# Fitting a minibinder to a Hyphomicrobiales permease protein

A surface that mixes arginines with prolines and aromatic rings poses a chemical problem: a binder must cover the nonpolar groups without stranding charges or backbone groups away from water. Such a site lies mainly on the strands and loops of our target, a branched-chain amino acid transport system permease protein from Hyphomicrobiales.

Target sequence, possibly a single domain: MLPLEYDRSEDRDIIVRDRFDGFRREYLRTLVNPEVIEEHRQSALGQHSEKLERLLIYFRQRPLEQRYAVRAIEPFRRYQVVRLSGRRGVPPRLVDGAIYTSANDARHGLFLRCIRDLLET

Starting minibinder, 79 residues: MSKAEKYDLEKERIEKEGNSFVSQIIKIAEKIANSSESREEKIAKLKFYFEVNREVAGEFYPLVVKWLEEKYGIELGLL

Co-folded model of the target and the binder:
Amino acid sequence: MLPLEYDRSEDRDIIVRDRFDGFRREYLRTLVNPEVIEEHRQSALGQHSEKLERLLIYFRQRPLEQRYAVRAIEPFRRYQVVRLSGRRGVPPRLVDGAIYTSANDARHGLFLRCIRDLLET
Amino acid sequence: MSKAEKYDLEKERIEKEGNSFVSQIIKIAEKIANSSESREEKIAKLKFYFEVNREVAGEFYPLVVKWLEEKYGIELGLL
Repeated sequence: MLPLEYDRSEDRDIIVRDRFDGFRREYLRTLVNPEVIEEHRQSALGQHSEKLERLLIYFRQRPLEQRYAVRAIEPFRRYQVVRLSGRRGVPPRLVDGAIYTSANDARHGLFLRCIRDLLET
Repeated sequence: MSKAEKYDLEKERIEKEGNSFVSQIIKIAEKIANSSESREEKIAKLKFYFEVNREVAGEFYPLVVKWLEEKYGIELGLL
């Protein structure tokens, strides 16, 4: 048991919001399947299913320090996924050594990282 | 103060307040703008480059785009 989470035990609004976020994440995890992942890989087709759209909305709503972005290293040729710091003046940091040759492949790698974070929390 | 000095001061301010990734975006955007390619090709490349890096630039995105547009007399339609 980690009691530090209860140092502010009188703030019931925070506890209620945390429980709703937990239920939301549990629901979203049930949407993750190979079909949704493959749909994102083909996202150049332009339309998203309801399941994929709900996941993307959730990922866009995360605080900055939990979000990823695509960085173009070499214009039009080399891309990477970075994690935003959420702090002014602090650069994003690399998440791994993967280098993508198209922005679309990098966007899919970014999505897979968001999925991993969702499944692990 | 000359226009050139004004643009150099604004560039220095953005680089000082930003980070190394913002500075690199500025450097590469200037290389595209100063290339021998046609105006249309420069605009297309700049729009693509800024759009891909939009979130990496973060709060500095509008400042960098506006600075480049003013310095090089280009309209990108991104703001």

All structures and binding outcomes here are computed, not measured. Each trial alters the best design so far. Substitutions always belong to the binder, and target residues are identified as such.

## Trial 1: Phe48→Met

Against the target, Phe48→Met is predicted to perform on par with the starting design. Both side chains reach from helix 3 to target Phe76, suggesting that this contact does not require an aromatic partner. Phe48 stays.

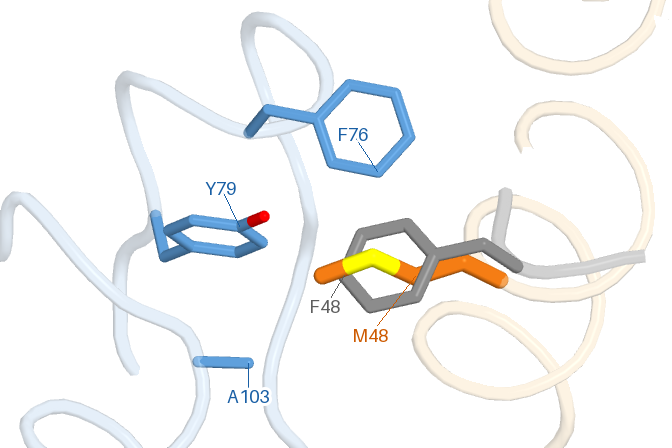
Phe48→Met near target Phe76, Tyr79 and Ala103, with the old side chain gray, the new one orange and target residues blue. Throughout, dashed lines are the polar contacts of just the one model drawn; a bond that most other predictions lack is treated as absent in the text.

## Trial 2: Lys45→Leu and Glu55→Ser

On this prediction, Lys45→Leu with Glu55→Ser would leave binding about the same. In helix 3, leucine keeps lysine's contact with target Phe76 and adds Pro75. Serine trades glutamate's salt bridge to target Arg67 for a backbone hydrogen bond and touches target Arg60.

The binder shifts, gaining contacts with target Ala69, Ala72 and Leu84 while losing others with target Phe76, Tyr79 and Pro91. These changes may offset one another. Neither substitution is kept.

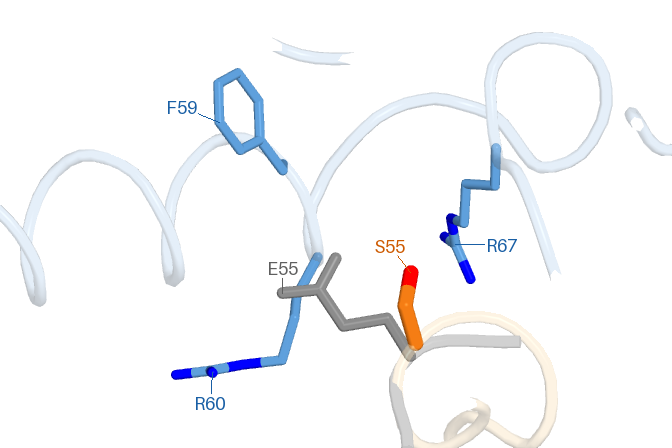
Glu55→Ser near target Phe59, Arg60 and Arg67, with the old binder laid onto the new pose.

## Trial 3: Phe21→Met and Tyr49→Phe

In the variant with Phe21→Met and Tyr49→Phe, predicted binding is stronger than in the starting design. Position 21, in helix 2, still lies against target Arg71 and Pro92, and position 49, in helix 3, against target Ala72 and Pro75. Flexible methionine may fit more closely, or losing the hydroxyl may suit nonpolar neighbors, but the unchanged contacts cannot assign credit. Both substitutions are carried forward.

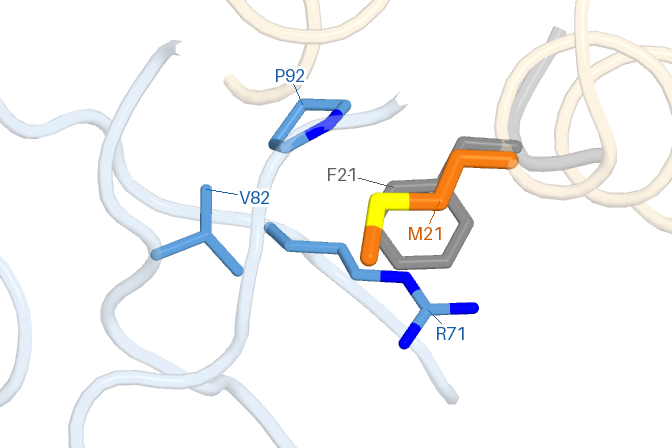
Phe21→Met beside target Arg71, Val82 and Pro92.

## Trial 4: Phe49→His

For Phe49→His, the model reports greatly impaired binding. Phenylalanine rests on target Ala72 and Pro75, whereas the variant cannot be placed reliably. Those nonpolar side chains offer histidine's ring nitrogens no hydrogen bonds, which may explain the loss. Phe49 stays.

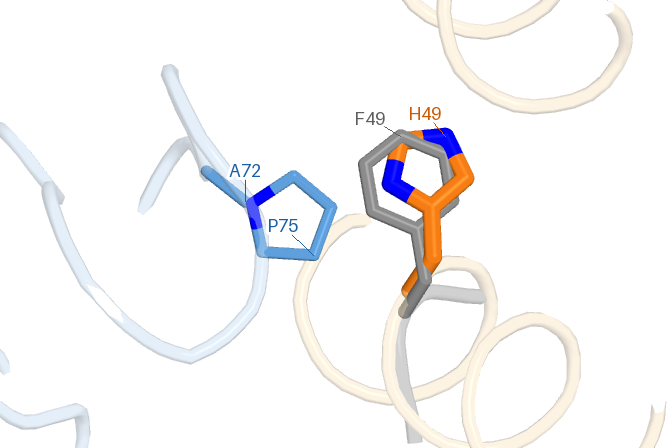
Phe49→His beside target Ala72 and Pro75.

## Trial 5: Asn19→Asp

The modeled complex suggests that Asn19→Asp tightens binding. This loop residue extends its contact from target Pro91 to Gly89 and Val90 as well, and binder Phe60 now meets target Arg88. Aspartate forms no salt bridge, so the gain may reflect better seating against the target loop. Asp19 joins the best design so far.

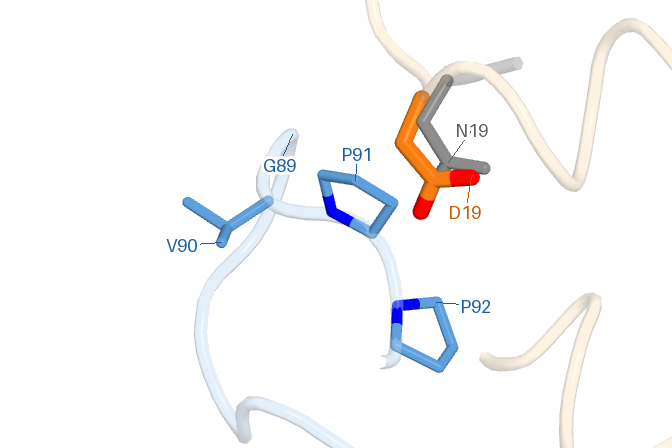
Asn19→Asp beside target Gly89, Val90, Pro91 and Pro92.

## Trial 6: Phe49→Trp

Against the target, Phe49→Trp is predicted to perform far worse than the best design so far. No dependable complex emerges. Tryptophan's double ring may be too large for the space phenylalanine occupies beside target Ala72 and Pro75. The substitution is discarded.

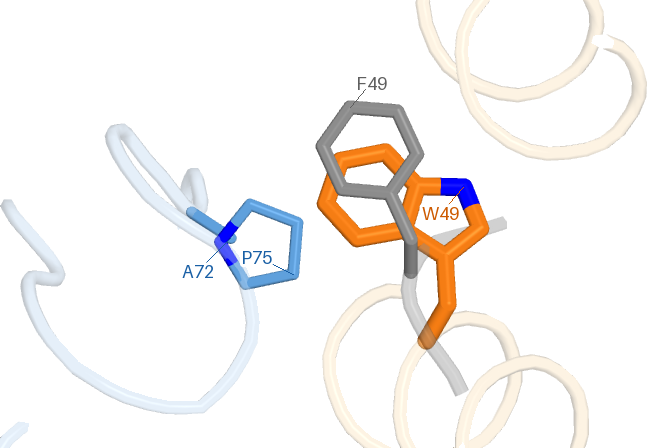
Phe49→Trp beside target Ala72 and Pro75.

## Trial 7: Phe49→Ile and Glu55→Phe

On this prediction, Phe49→Ile with Glu55→Phe would make binding much weaker. A β-branched side chain replaces the ring on target Ala72 and Pro75, while a bulky hydrophobe replaces the acid paired with target Arg67. The variant's placement is uncertain, and either change could be responsible. Neither is kept.

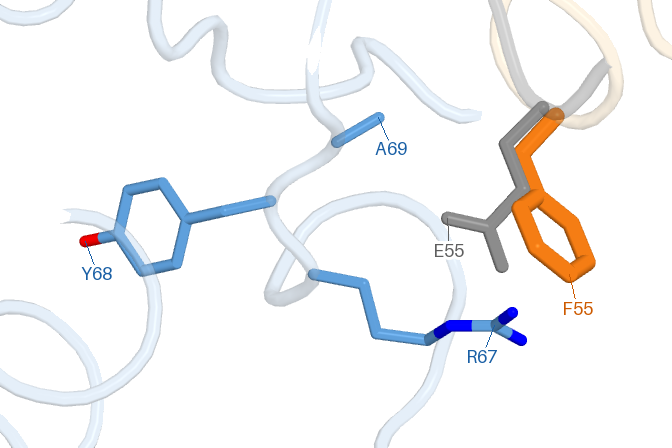
Glu55→Phe near target Arg67, Tyr68 and Ala69, with the variant laid onto the earlier pose.

## Trial 8: Glu17→Lys and Glu59→Gln

With Glu17→Lys and Glu59→Gln, the computed association is far weaker than in the best design so far. Glu17, in helix 1, and Glu59, in a loop, both form salt bridges with target Arg88. Reversing one charge and neutralizing the other leaves no convincing binding arrangement. Lost charge complementarity is a plausible cause, though the individual effects are unresolved. Both glutamates stay.

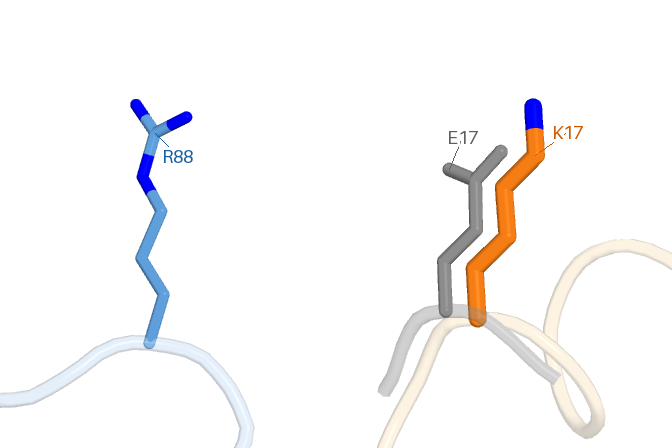
Glu17→Lys beside target Arg88.

## Trial 9: Asn53→Val

The model indicates severely impaired binding for Asn53→Val. From helix 3, asparagine touches target Ala72 and hydrogen-bonds to its backbone. Valine's side chain cannot make that bond, which may be why the variant finds no well-defined position on the target. Asn53 stays.

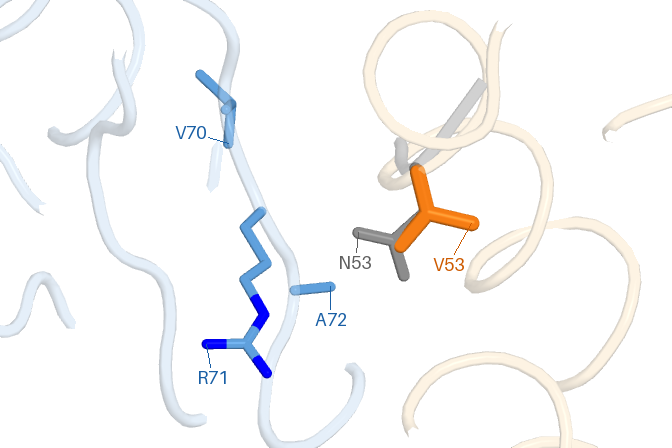
Asn53→Val near target Val70, Arg71 and Ala72, with the variant laid onto the earlier pose.

## Trial 10: Phe48→Glu

The modeled complex suggests that Phe48→Glu tightens binding greatly. Phenylalanine leans on target Phe76 and Tyr79; glutamate lies against target Pro75 and Phe76 and hydrogen-bonds to Tyr79. Binder Lys45 also gains contact with target Pro75, while binder Glu17 and Phe60 lose theirs with target Arg88.

Glutamate probably serves two purposes, its methylene groups providing packing and its carboxylate accepting a hydrogen bond. Neither phenylalanine nor methionine offers a comparable acceptor. Glu48 is carried forward.

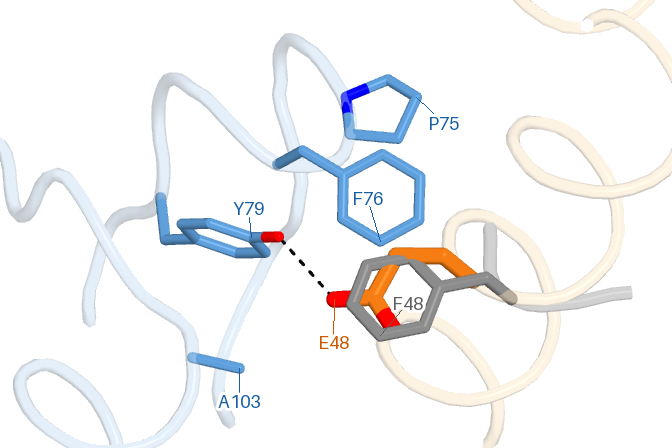
Phe48→Glu among target Pro75, Phe76, Tyr79 and Ala103.

## Trial 11: Met21→Tyr

Against the target, Met21→Tyr is expected to perform on par with the best design so far. Tyrosine contacts target Arg71 and Pro92, as methionine and phenylalanine do, so the position appears to accept several large side chains. Met21 stays.

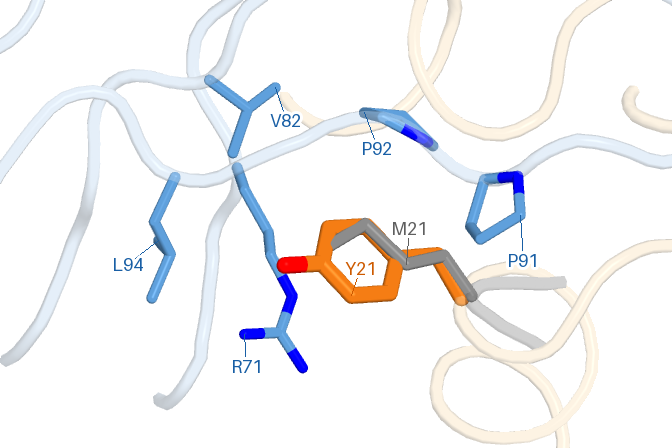
Met21→Tyr near target Arg71, Val82, Pro91, Pro92 and Leu94.

## Trial 12: Glu59→Asp

On this prediction, Glu59→Asp would make little difference to binding. The shorter acid gives up packing against target Arg88 but retains the salt bridge, suggesting that charge matters more than length here. Glu59 stays.

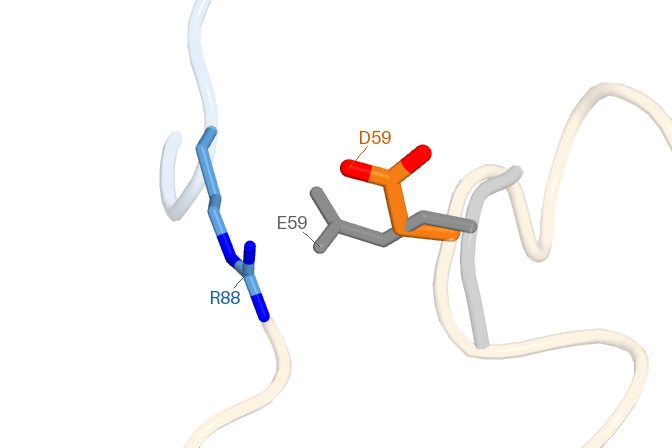
Glu59→Asp beside target Arg88.

## Trial 13: Glu48→Trp and Glu55→Asp

In the variant with Glu48→Trp and Glu55→Asp, predicted binding is far weaker than in the best design so far. Tryptophan still meets target Phe76 but loses target Pro75 and the hydrogen bond to Tyr79. Aspartate loses the salt bridge to target Arg67 and only grazes target Ala69 and Leu84. Binder Lys45 also parts from target Pro75, and binder Val52 from target Val70 and Ala72. The missing hydrogen bond may contribute, but neither substitution is isolated. Both are discarded.

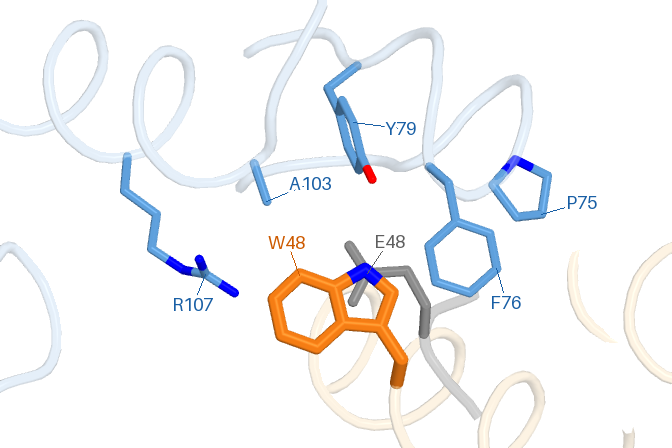
Glu48→Trp among target Pro75, Phe76, Tyr79, Ala103 and Arg107.

## Trial 14: Phe49→Leu and Glu70→Gly

The model reports essentially unaltered binding for Phe49→Leu with Glu70→Gly. Leucine keeps contact with target Pro75 but not Ala72, while binder Met21 gains target Val82. Binder position 70, in helix 4, makes no lasting target contact in either form. An aromatic ring thus seems dispensable at position 49, at least in this pairing. Neither substitution is kept.

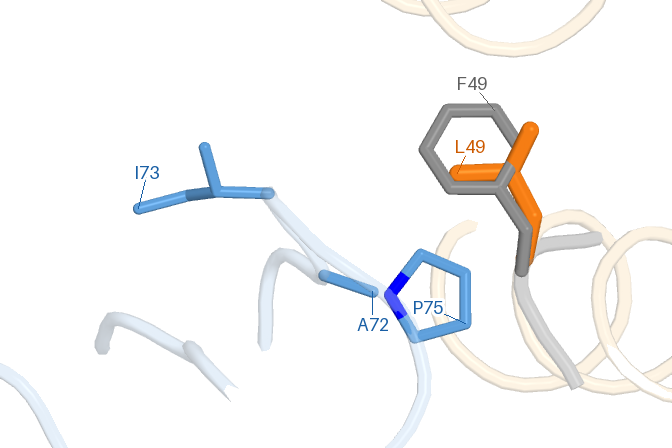
Phe49→Leu beside target Ala72, Ile73 and Pro75.

## Trial 15: Glu55→Arg

The modeled complex suggests that Glu55→Arg does not appreciably change binding. The salt bridge to target Arg67 disappears, and the new arginine merely brushes target Ala69 and Leu84. That bridge probably contributes little, perhaps because water competes for both charges. This points toward position 48 in trial 13, without proving it responsible. Glu55 stays.

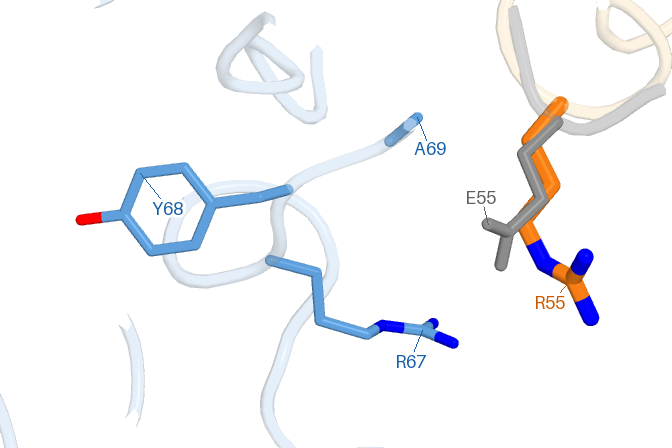
Glu55→Arg near target Arg67, Tyr68 and Ala69.

## Trial 16: Glu48→Phe and Phe60→Leu

Against the target, Glu48→Phe with Phe60→Leu is predicted to perform far worse than the best design so far. Phe48 touches target Phe76 and Tyr79 without the hydrogen bond, and both it and binder Lys45 lack contact with target Pro75. Binder position 60, in helix 4, has no persistent target contact before or after. Since trial 10 isolates the opposite exchange, losing Glu48 is the likelier cause, although Leu60 may contribute. Neither substitution is kept.

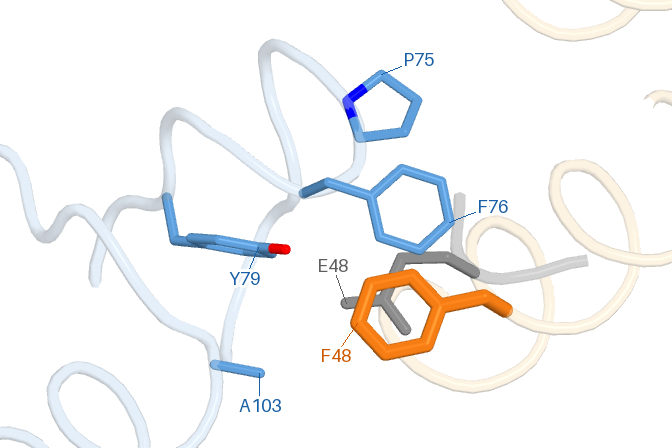
Glu48→Phe among target Pro75, Phe76, Tyr79 and Ala103.

## The resulting design

The best design overall comes from trial 10 and carries Asn19→Asp, Phe21→Met, Phe48→Glu and Tyr49→Phe. It is predicted to bind far better than the starting design, through a confidently modeled interface.

Final sequence: MSKAEKYDLEKERIEKEGDSMVSQIIKIAEKIANSSESREEKIAKLKEFFEVNREVAGEFYPLVVKWLEEKYGIELGLL

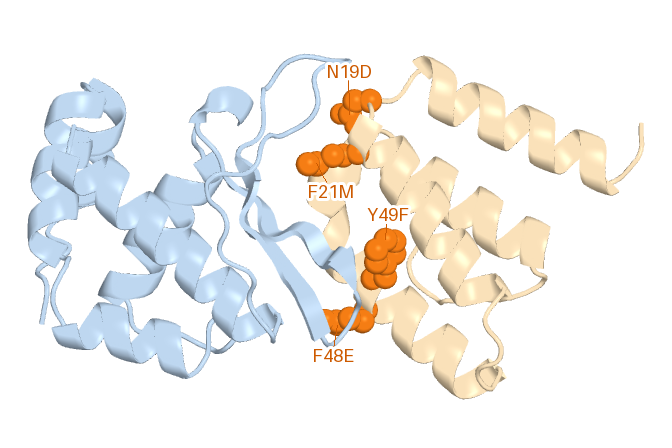
The final complex, with the target pale blue, the binder pale orange and side chains that differ from the start as orange spheres.

## What this target wants from a binder

The predictions favor a helix 3 that combines packing with well-placed hydrogen bonds. They prefer glutamate at position 48, reaching target Tyr79, and asparagine at 53, meeting the backbone of target Ala72. Position 49 suits a moderately sized nonpolar residue, phenylalanine or apparently leucine, against target Pro75.

Around this center, they favor aspartate at 19, a large packing side chain at 21 and probably an acid at 59, facing target Arg88. Position 55 tolerates charge reversal. Binder Gln24, Ile32, Val52 and Val56 also make contacts, but their preferences are untested.

The predictions argue against histidine or tryptophan at 49, valine at 53, a hydrophobic replacement for Glu48, and stripping the negative charge from around target Arg88.